Mutating a nanobody against a Thermococcaceae endonuclease

Target endonuclease: MKVKTLTRELVTLATDLGLEAVPEYRTGDGTRIDVAVLKDGEKLLAIELENSYKWIRQRIVYNIVKASRAGFPELWIVYPFQAPSLGWIEEYAEELDVSISILKPEELKRALACF

Starting nanobody, numbered sequentially along the chain: QVQLVESGGGPVEAGGSLRLSCAASGRLPSGYVRAWFRQAPGKEREFLSVLDAVDDSTSIADSVKGRFTMSRDPAKITVYLQMNGLKPEDTAVYYCAARRGYFSGYNYGEEDFYDWGQGTQVTVSS

The two are predicted to dock like this:
């Protein structure tokens, strides 16, 4: 997955859709979200680009907590490998009011265009 | 909160056809995945088909492949299950199910769906 290229394409597409995409978004508690999507100051979507299968379930848990604490109601994990079974992790996301999706990189632009 | 309402069930003769509908009320969230299940008397709930609202792709269970087709109306938030060549063993309660969140290439099971309709009865006579 070409993270820099995909990030630039996301920013361009978000702008065309009347959204603001902020790469390397700094949260109030000192963490970073790979790309945050906002509209008129409203936090809409956190996007995390996961280029490795190692520890993916643990990294997804971390990303859910990060999105929730930063006030994002929706989290997309962009992941080039087979999506893992989440089990309790998905129930946990629901408890934290975070809707989670796992997308292949090639699906990301189409998914954002339908957002 | 999204509510699902199934319709179109009823009695039908073997070899016949039915079209089930599932209407969703309210605004559908991004990545809302919809599926059909059925439960025959004394059996566990069986996956039939899934349609991704973001991707028009569908997946059909082998047991009904070639006979059942899932689709949606692009002008409405309704999904359909077209059932052809019906057999007595297709007698079941048919459920519409949904979940928030699209997992690319994932094989969904019953435990992955959180919104369920009350079901519609299909009874196929000999």
């Amino acid at each position: 997955m070409k993270v820099k290229t995909l990030t630039r394409e996301l920013v361009t597409l978000a702008t065309d859709l009347g959204l603001e995409a902020v790469p390397e978004y700094r949260t109030g508690d000192g963490t970073r979200i790979d790309v945050a999507v906002l509209k008129d100051g409203e936090k809409l979507l956190a996007i995390e680009l996961e280029n490795s299968y190692k520890w993916i379930r643990q990294r997804i848990v971390y990303n859910i907590v990060k999105a929730s604490r930063a006030g994002f109601p929706e989290l997309w994990i962009v992941y080039p490998f087979q999506a893992p079974s989440l089990g309790w992790i998905e129930e946990y996301a629901e408890e934290l009011d975070v809707s989670i999706s796992i997308l292949k990189p090639e699906e990301l632009k189409r998914a954002l265009a339908c957002f | 909160q999204v509510q699902l309402v199934e319709s179109g069930g009823g009695p039908v003769e073997a070899g016949g056809s039915l079209r089930l509908s599932c209407a969703a009320s309210g605004r559908l969230p991004s990545g809302y995945v919809r599926a059909w299940f059925r439960q025959a008397p004394g059996k566990e709930r069986e996956f039939l088909s899934v349609l991704d609202a973001v991707d028009d792709s569908t997946s059909i269970a082998d047991s009904v492949k070639g006979r059942f087709t899932m689709s949606r109306d692009p002008a409405k938030i309704t999904v359909y299950l077209q059932m052809n060549g019906l057999k007595p063993e297709d007698t079941a309660v048919y459920y519409c199910a949904a979940r928030r969140g699209y997992f690319s290439g994932y094989n969904y099971g019953e435990e992955d769906f959180y919104d369920w309709g009350q079901g519609t009865q299909v009874t196929v006579s000999s």

All structures and binding outcomes here were computed predictions, and none was checked by experiment.

Trial 1. F103W enlarged a binder CDR3 residue that lay against target L86, E90, I100, S101 and I102. The variant's predicted grip loosened, and the starting design remained the parent. No reliable pose emerged, so it was only a guess that the indole was too bulky.

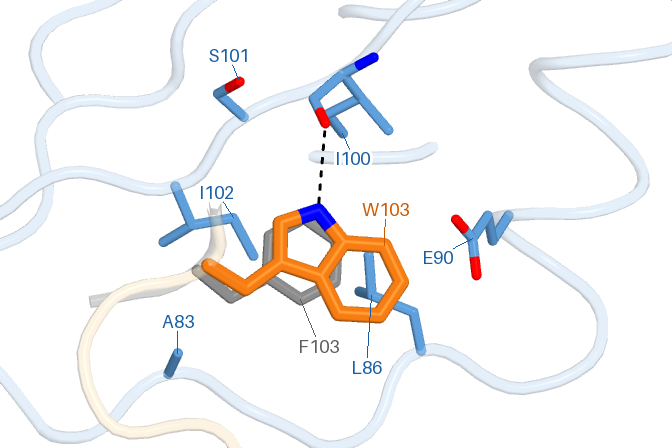
F103W is shown near target L86, E90 and I102, with the old side chain gray, the new one orange and target residues blue. Each close-up shows one of several predicted models, with close polar atoms joined by dashes; the text goes by what most predictions agree on, which may be fewer bonds.

Trial 2. S30A, G101Y and Y102P came together. Binder S30 touched target F115, G101 grazed target residues 99–101, and Y102 hydrogen-bonded to target S101, I102 and E107. These mutations greatly weakened predicted binding and were dropped. The variant could not be placed reliably. Proline lacks an amide hydrogen and may have broken the backbone pairing with target I102, though its effect was not isolated.

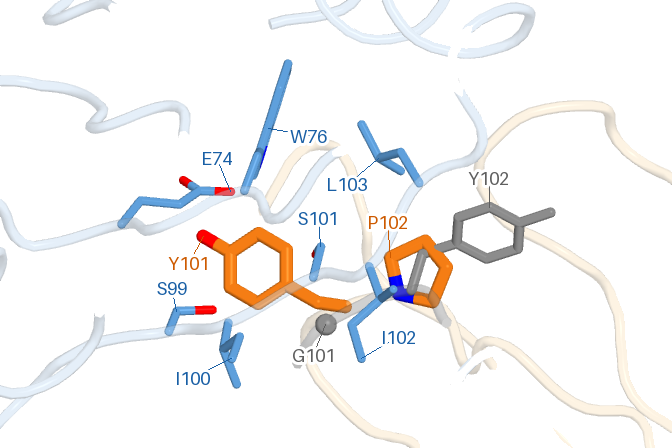
Y102P and G101Y are laid onto the parent's pose beside target residues S99 to L103.

Trial 3. S30A alone removed the hydroxyl from the CDR1 serine resting on target F115. Predicted binding rose sharply, and the variant became the parent. A30 kept that contact, the backbones of A30 and G31 hydrogen-bonded to target E74, and binder P29 met target S99. Alanine probably let the loop settle where its backbone could reach the carboxylate.

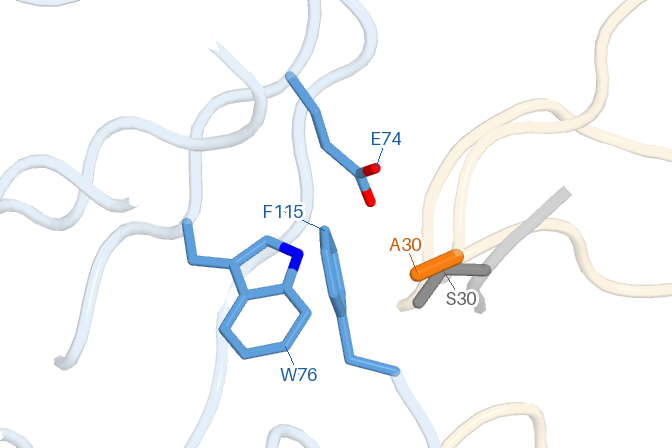
S30A is shown with target E74, W76 and F115.

Trial 4. D55L replaced a CDR2 aspartate that formed a salt bridge with target R110. The variant's modelled grip was tighter than before, and the mutation was kept. L55 lay against target E107 and R110 and made a backbone hydrogen bond to R110. A neutral residue may have suited this patch of mixed charge better than a carboxylate, which is costly to strip of water.

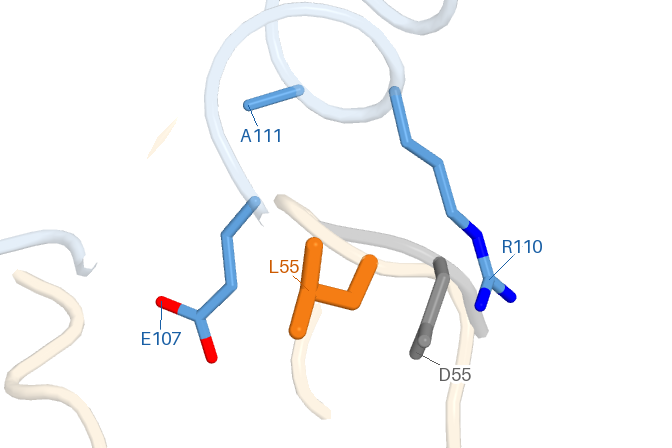
D55L is shown with target E107, R110 and A111.

Trial 5. Y114K changed a CDR3 tyrosine that hydrogen-bonded to target E90. The predicted grip tightened, giving a new parent. K114 lost that bond and only brushed target E91, while binder L55 reached target A111. A positive charge near two glutamates plausibly helped even without a salt bridge.

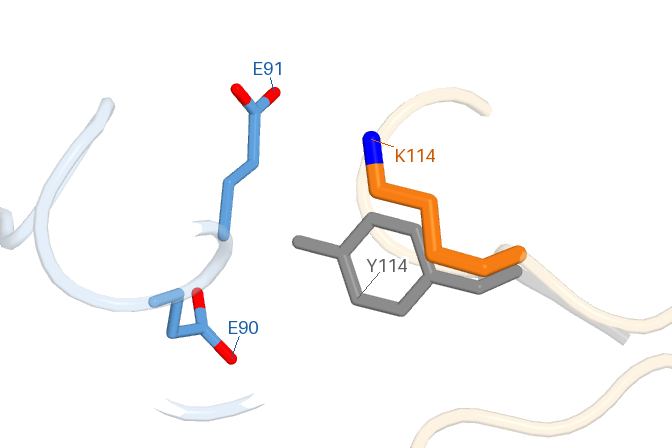
Y114K is shown with target E90 and E91.

Trial 6. F103L removed the binder ring that contacted target L86, E90, S101 and I102. The mutation left predicted binding much as it was and was not kept. Leucine still reached target L86 and I102, suggesting that a smaller hydrophobic side chain was enough.

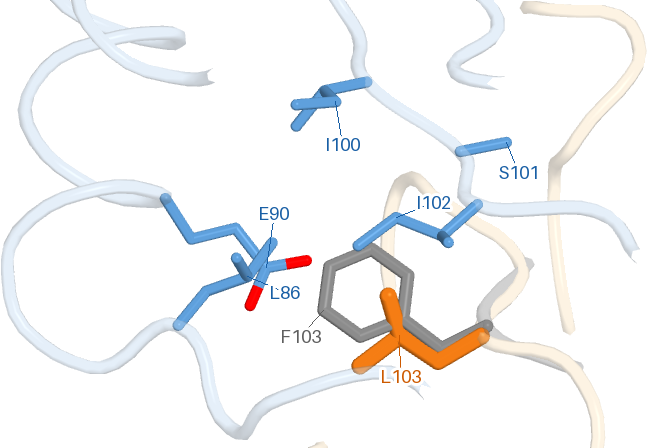
F103L is shown with target L86, E90 and I102.

Trial 7. A53P altered a CDR2 alanine that just reached target C114. Computed binding stayed about level, and the parent stood. Proline made the same faint contact, while binder L55 lost its packing against target E107, R110 and A111. That packing therefore seemed to contribute little.

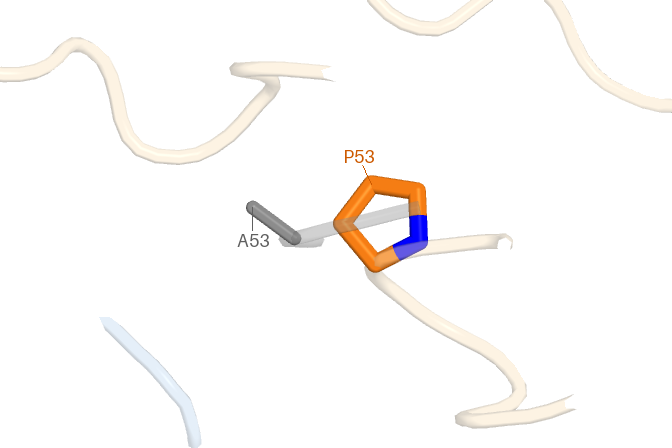
A53P is shown with no target residue near enough to draw.

Trial 8. Y106R replaced a CDR3 tyrosine that had no lasting target contact in the parent. The variant's expected grip was hardly tighter or looser than before, and it was set aside. R106 only skimmed target P84 and E90, so added positive charge apparently did not help everywhere near these glutamates.

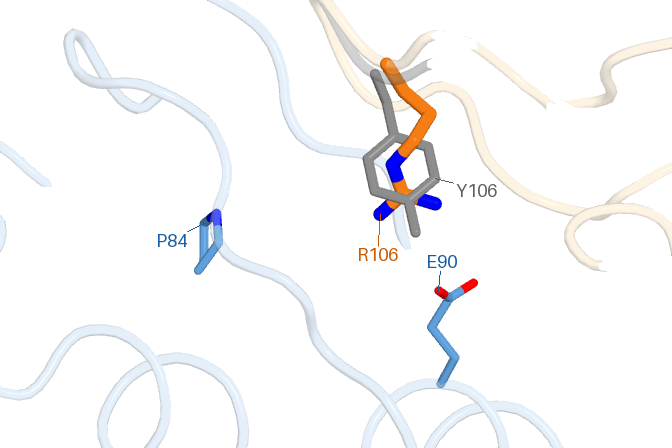
Y106R is shown with target P84 and E90.

Trial 9. L55H, R100H and Y102L were combined. Binder L55 touched target E107, R110 and A111, and R100 formed a salt bridge with target E94. Y102 lay along the target strand and hydrogen-bonded to E107. The predicted grip loosened, and the parent stayed. H55 hydrogen-bonded to target E107, but H100 lost the salt bridge, and L102 kept its backbone bonds while losing target E107. Either loss could have mattered, but no single mutation could be blamed.

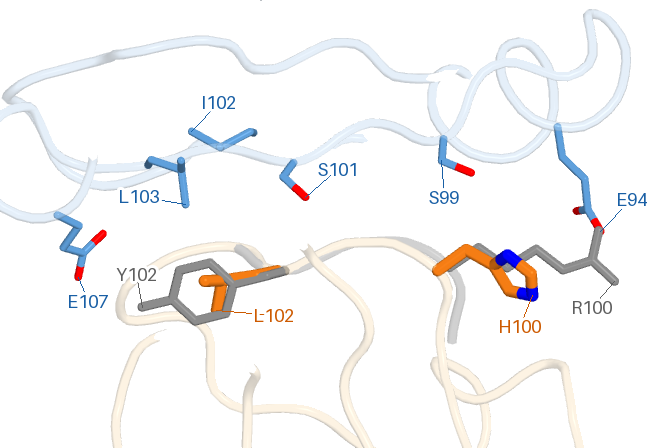
Y102L and R100H are shown with target E94, I102 and E107.

Trial 10. L55V shortened the binder side chain lying on target E107, R110 and A111. The mutation left modelled binding essentially unchanged and was not adopted. Valine touched target E107 and made a backbone hydrogen bond to R110. The earlier gain here probably owed more to removing aspartate than to leucine's shape.

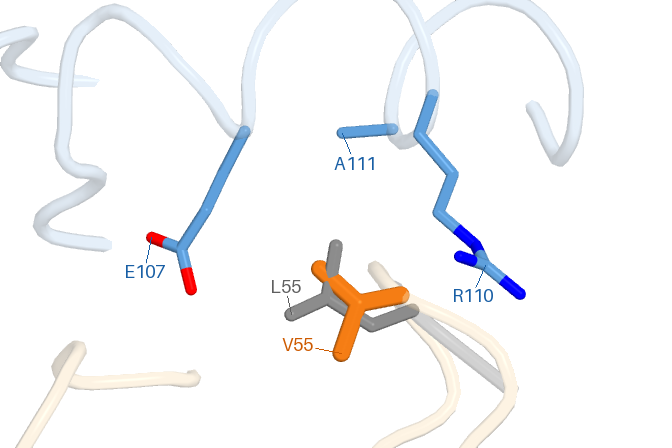
L55V is shown with target E107, R110 and A111.

Trial 11. S104A changed a CDR3 serine that paired backbones with target I102, touched L103 and hydrogen-bonded to E107. Predicted binding stayed roughly level, and serine was retained. Alanine kept the first two contacts, so the bond to target E107 appeared dispensable.

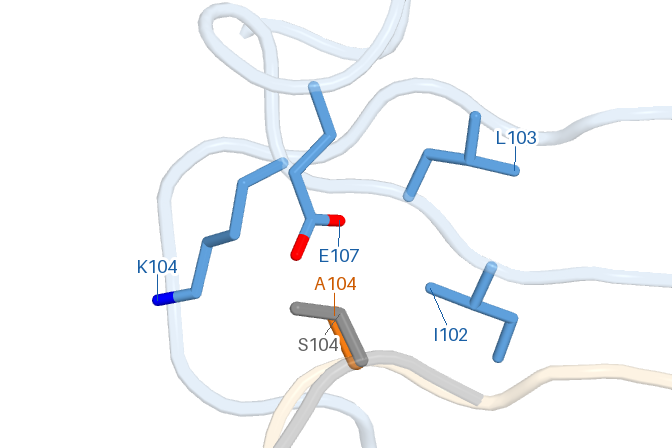
S104A is shown with target I102, L103 and E107.

Trial 12. Y32G, A53P and F103I came together. Binder Y32 had no stable target contact, A53 grazed target C114, and F103 lay on target L86, E90, S101 and I102. The variant's predicted grip was tighter than before, and it became the parent. G32 and P53 added no contacts, and I103 kept only target L86. In CDR1, R27 gained a salt bridge to target E74 and contact with F115, A30 shifted onto target W76, and G31 lost its bond to E74. This rearrangement may have explained the gain, but no one mutation could be credited.

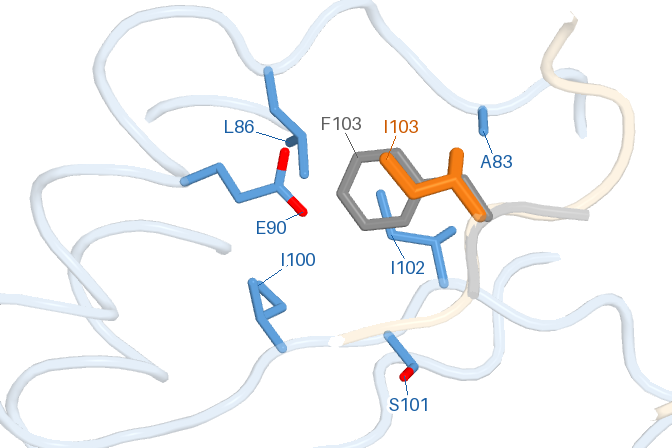
F103I is shown with target L86, E90 and I102.

Trial 13. S104W put an indole in place of the binder serine contacting target I102, L103 and E107. The computed grip loosened greatly, and the mutation was discarded. W104 kept the backbone pairing and reached target F81, Q82 and K104, but left L103 and E107. Since alanine was tolerated, bulk was a likelier cause than the missing hydroxyl.

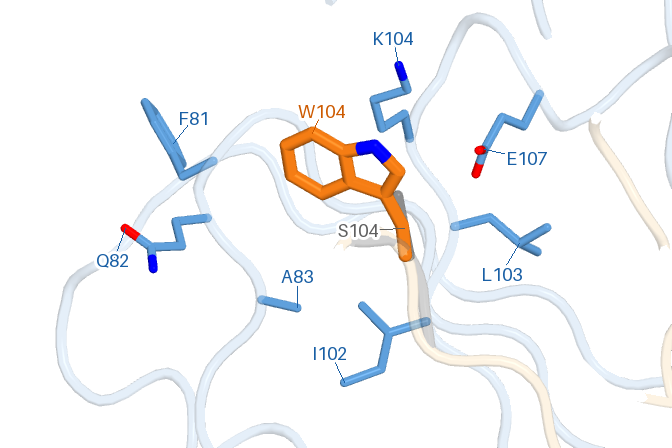
S104W is shown with target F81, Q82, I102 and K104.

Trial 14. R27W, I103Q and S104H were combined. Binder R27 engaged target E74 and F115, I103 touched target L86, and S104 met target I102, L103 and E107. The mutations weakened predicted binding severely and were dropped. W27 lay against target P73, E74 and S99 without a salt bridge. Q103 bonded to the backbone of target P84 while still touching L86, and H104 traded target L103 for K104. Lost charge pairing, polarity at 103 and bulk at 104 were all possible causes.

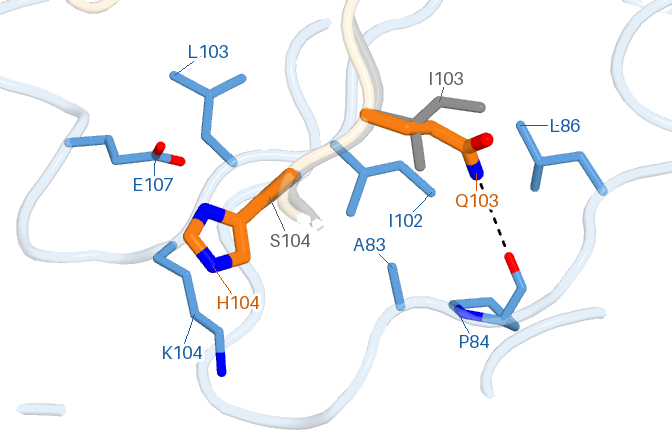
S104H and I103Q are shown with target P84, L86, K104 and E107.

Trial 15. R27M, R99N and I103N changed the binder arginines paired with target E74 and E90, and the isoleucine on target L86. Predicted binding dropped steeply, and the parent stood. M27 made no lasting contact, N99 held target E90 by only a hydrogen bond, and N103 left target L86 for I102 and the P84 backbone. Losing salt bridges and hydrophobic contact probably hurt, though their shares could not be separated.

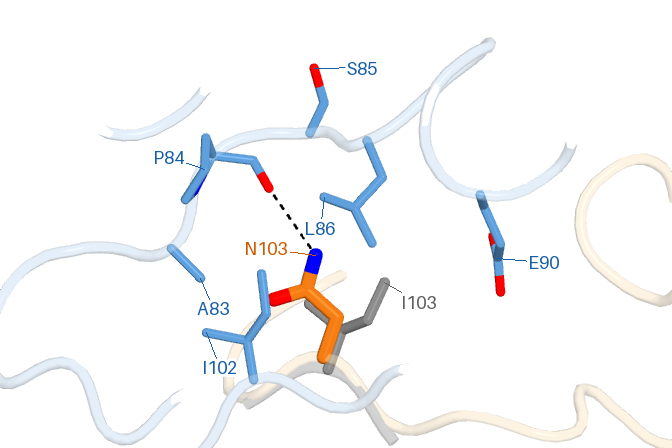
I103N is shown with target P84, L86 and I102.

The best design came from trial 12 and carried S30A, Y32G, A53P, D55L, F103I and Y114K. It was predicted to bind far better than the starting nanobody.

Final sequence: QVQLVESGGGPVEAGGSLRLSCAASGRLPAGGVRAWFRQAPGKEREFLSVLDPVLDSTSIADSVKGRFTMSRDPAKITVYLQMNGLKPEDTAVYYCAARRGYISGYNYGEEDFKDWGQGTQVTVSS

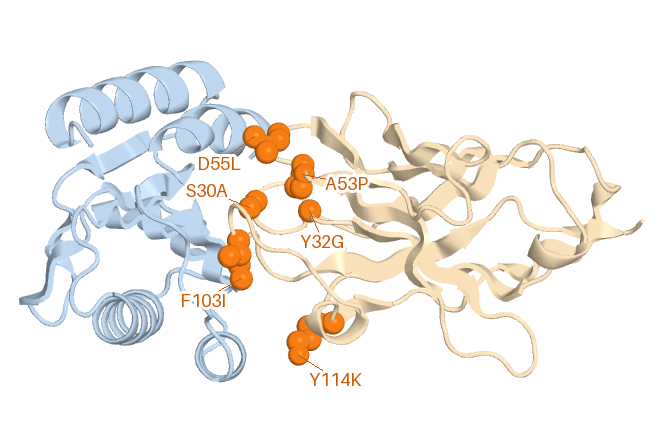
The final complex is shown with the target pale blue, the binder pale orange and the mutated side chains as orange spheres.

The predictions favored a binder whose CDR3 paired its backbone with target I102 through positions 102 and 104. Tyrosine at 102 also reached target L103 and E107, while 104 did best when small, as serine or alanine. At 103, a hydrophobic side chain no larger than phenylalanine suited target L86. Binder arginines 27, 99 and 100 met target E74, E90 and E94, although none was tested alone. The clearest single gain came from alanine at 30, with its backbone bonded to target E74. Leucine or valine at 55 and lysine at 114 were also favored.

The predictions argued against tryptophan at binder 103 or 104. Less certainly, because these changes came in groups, they also disfavored proline at 102, polar side chains at 103 and removal of the salt-bridging arginines.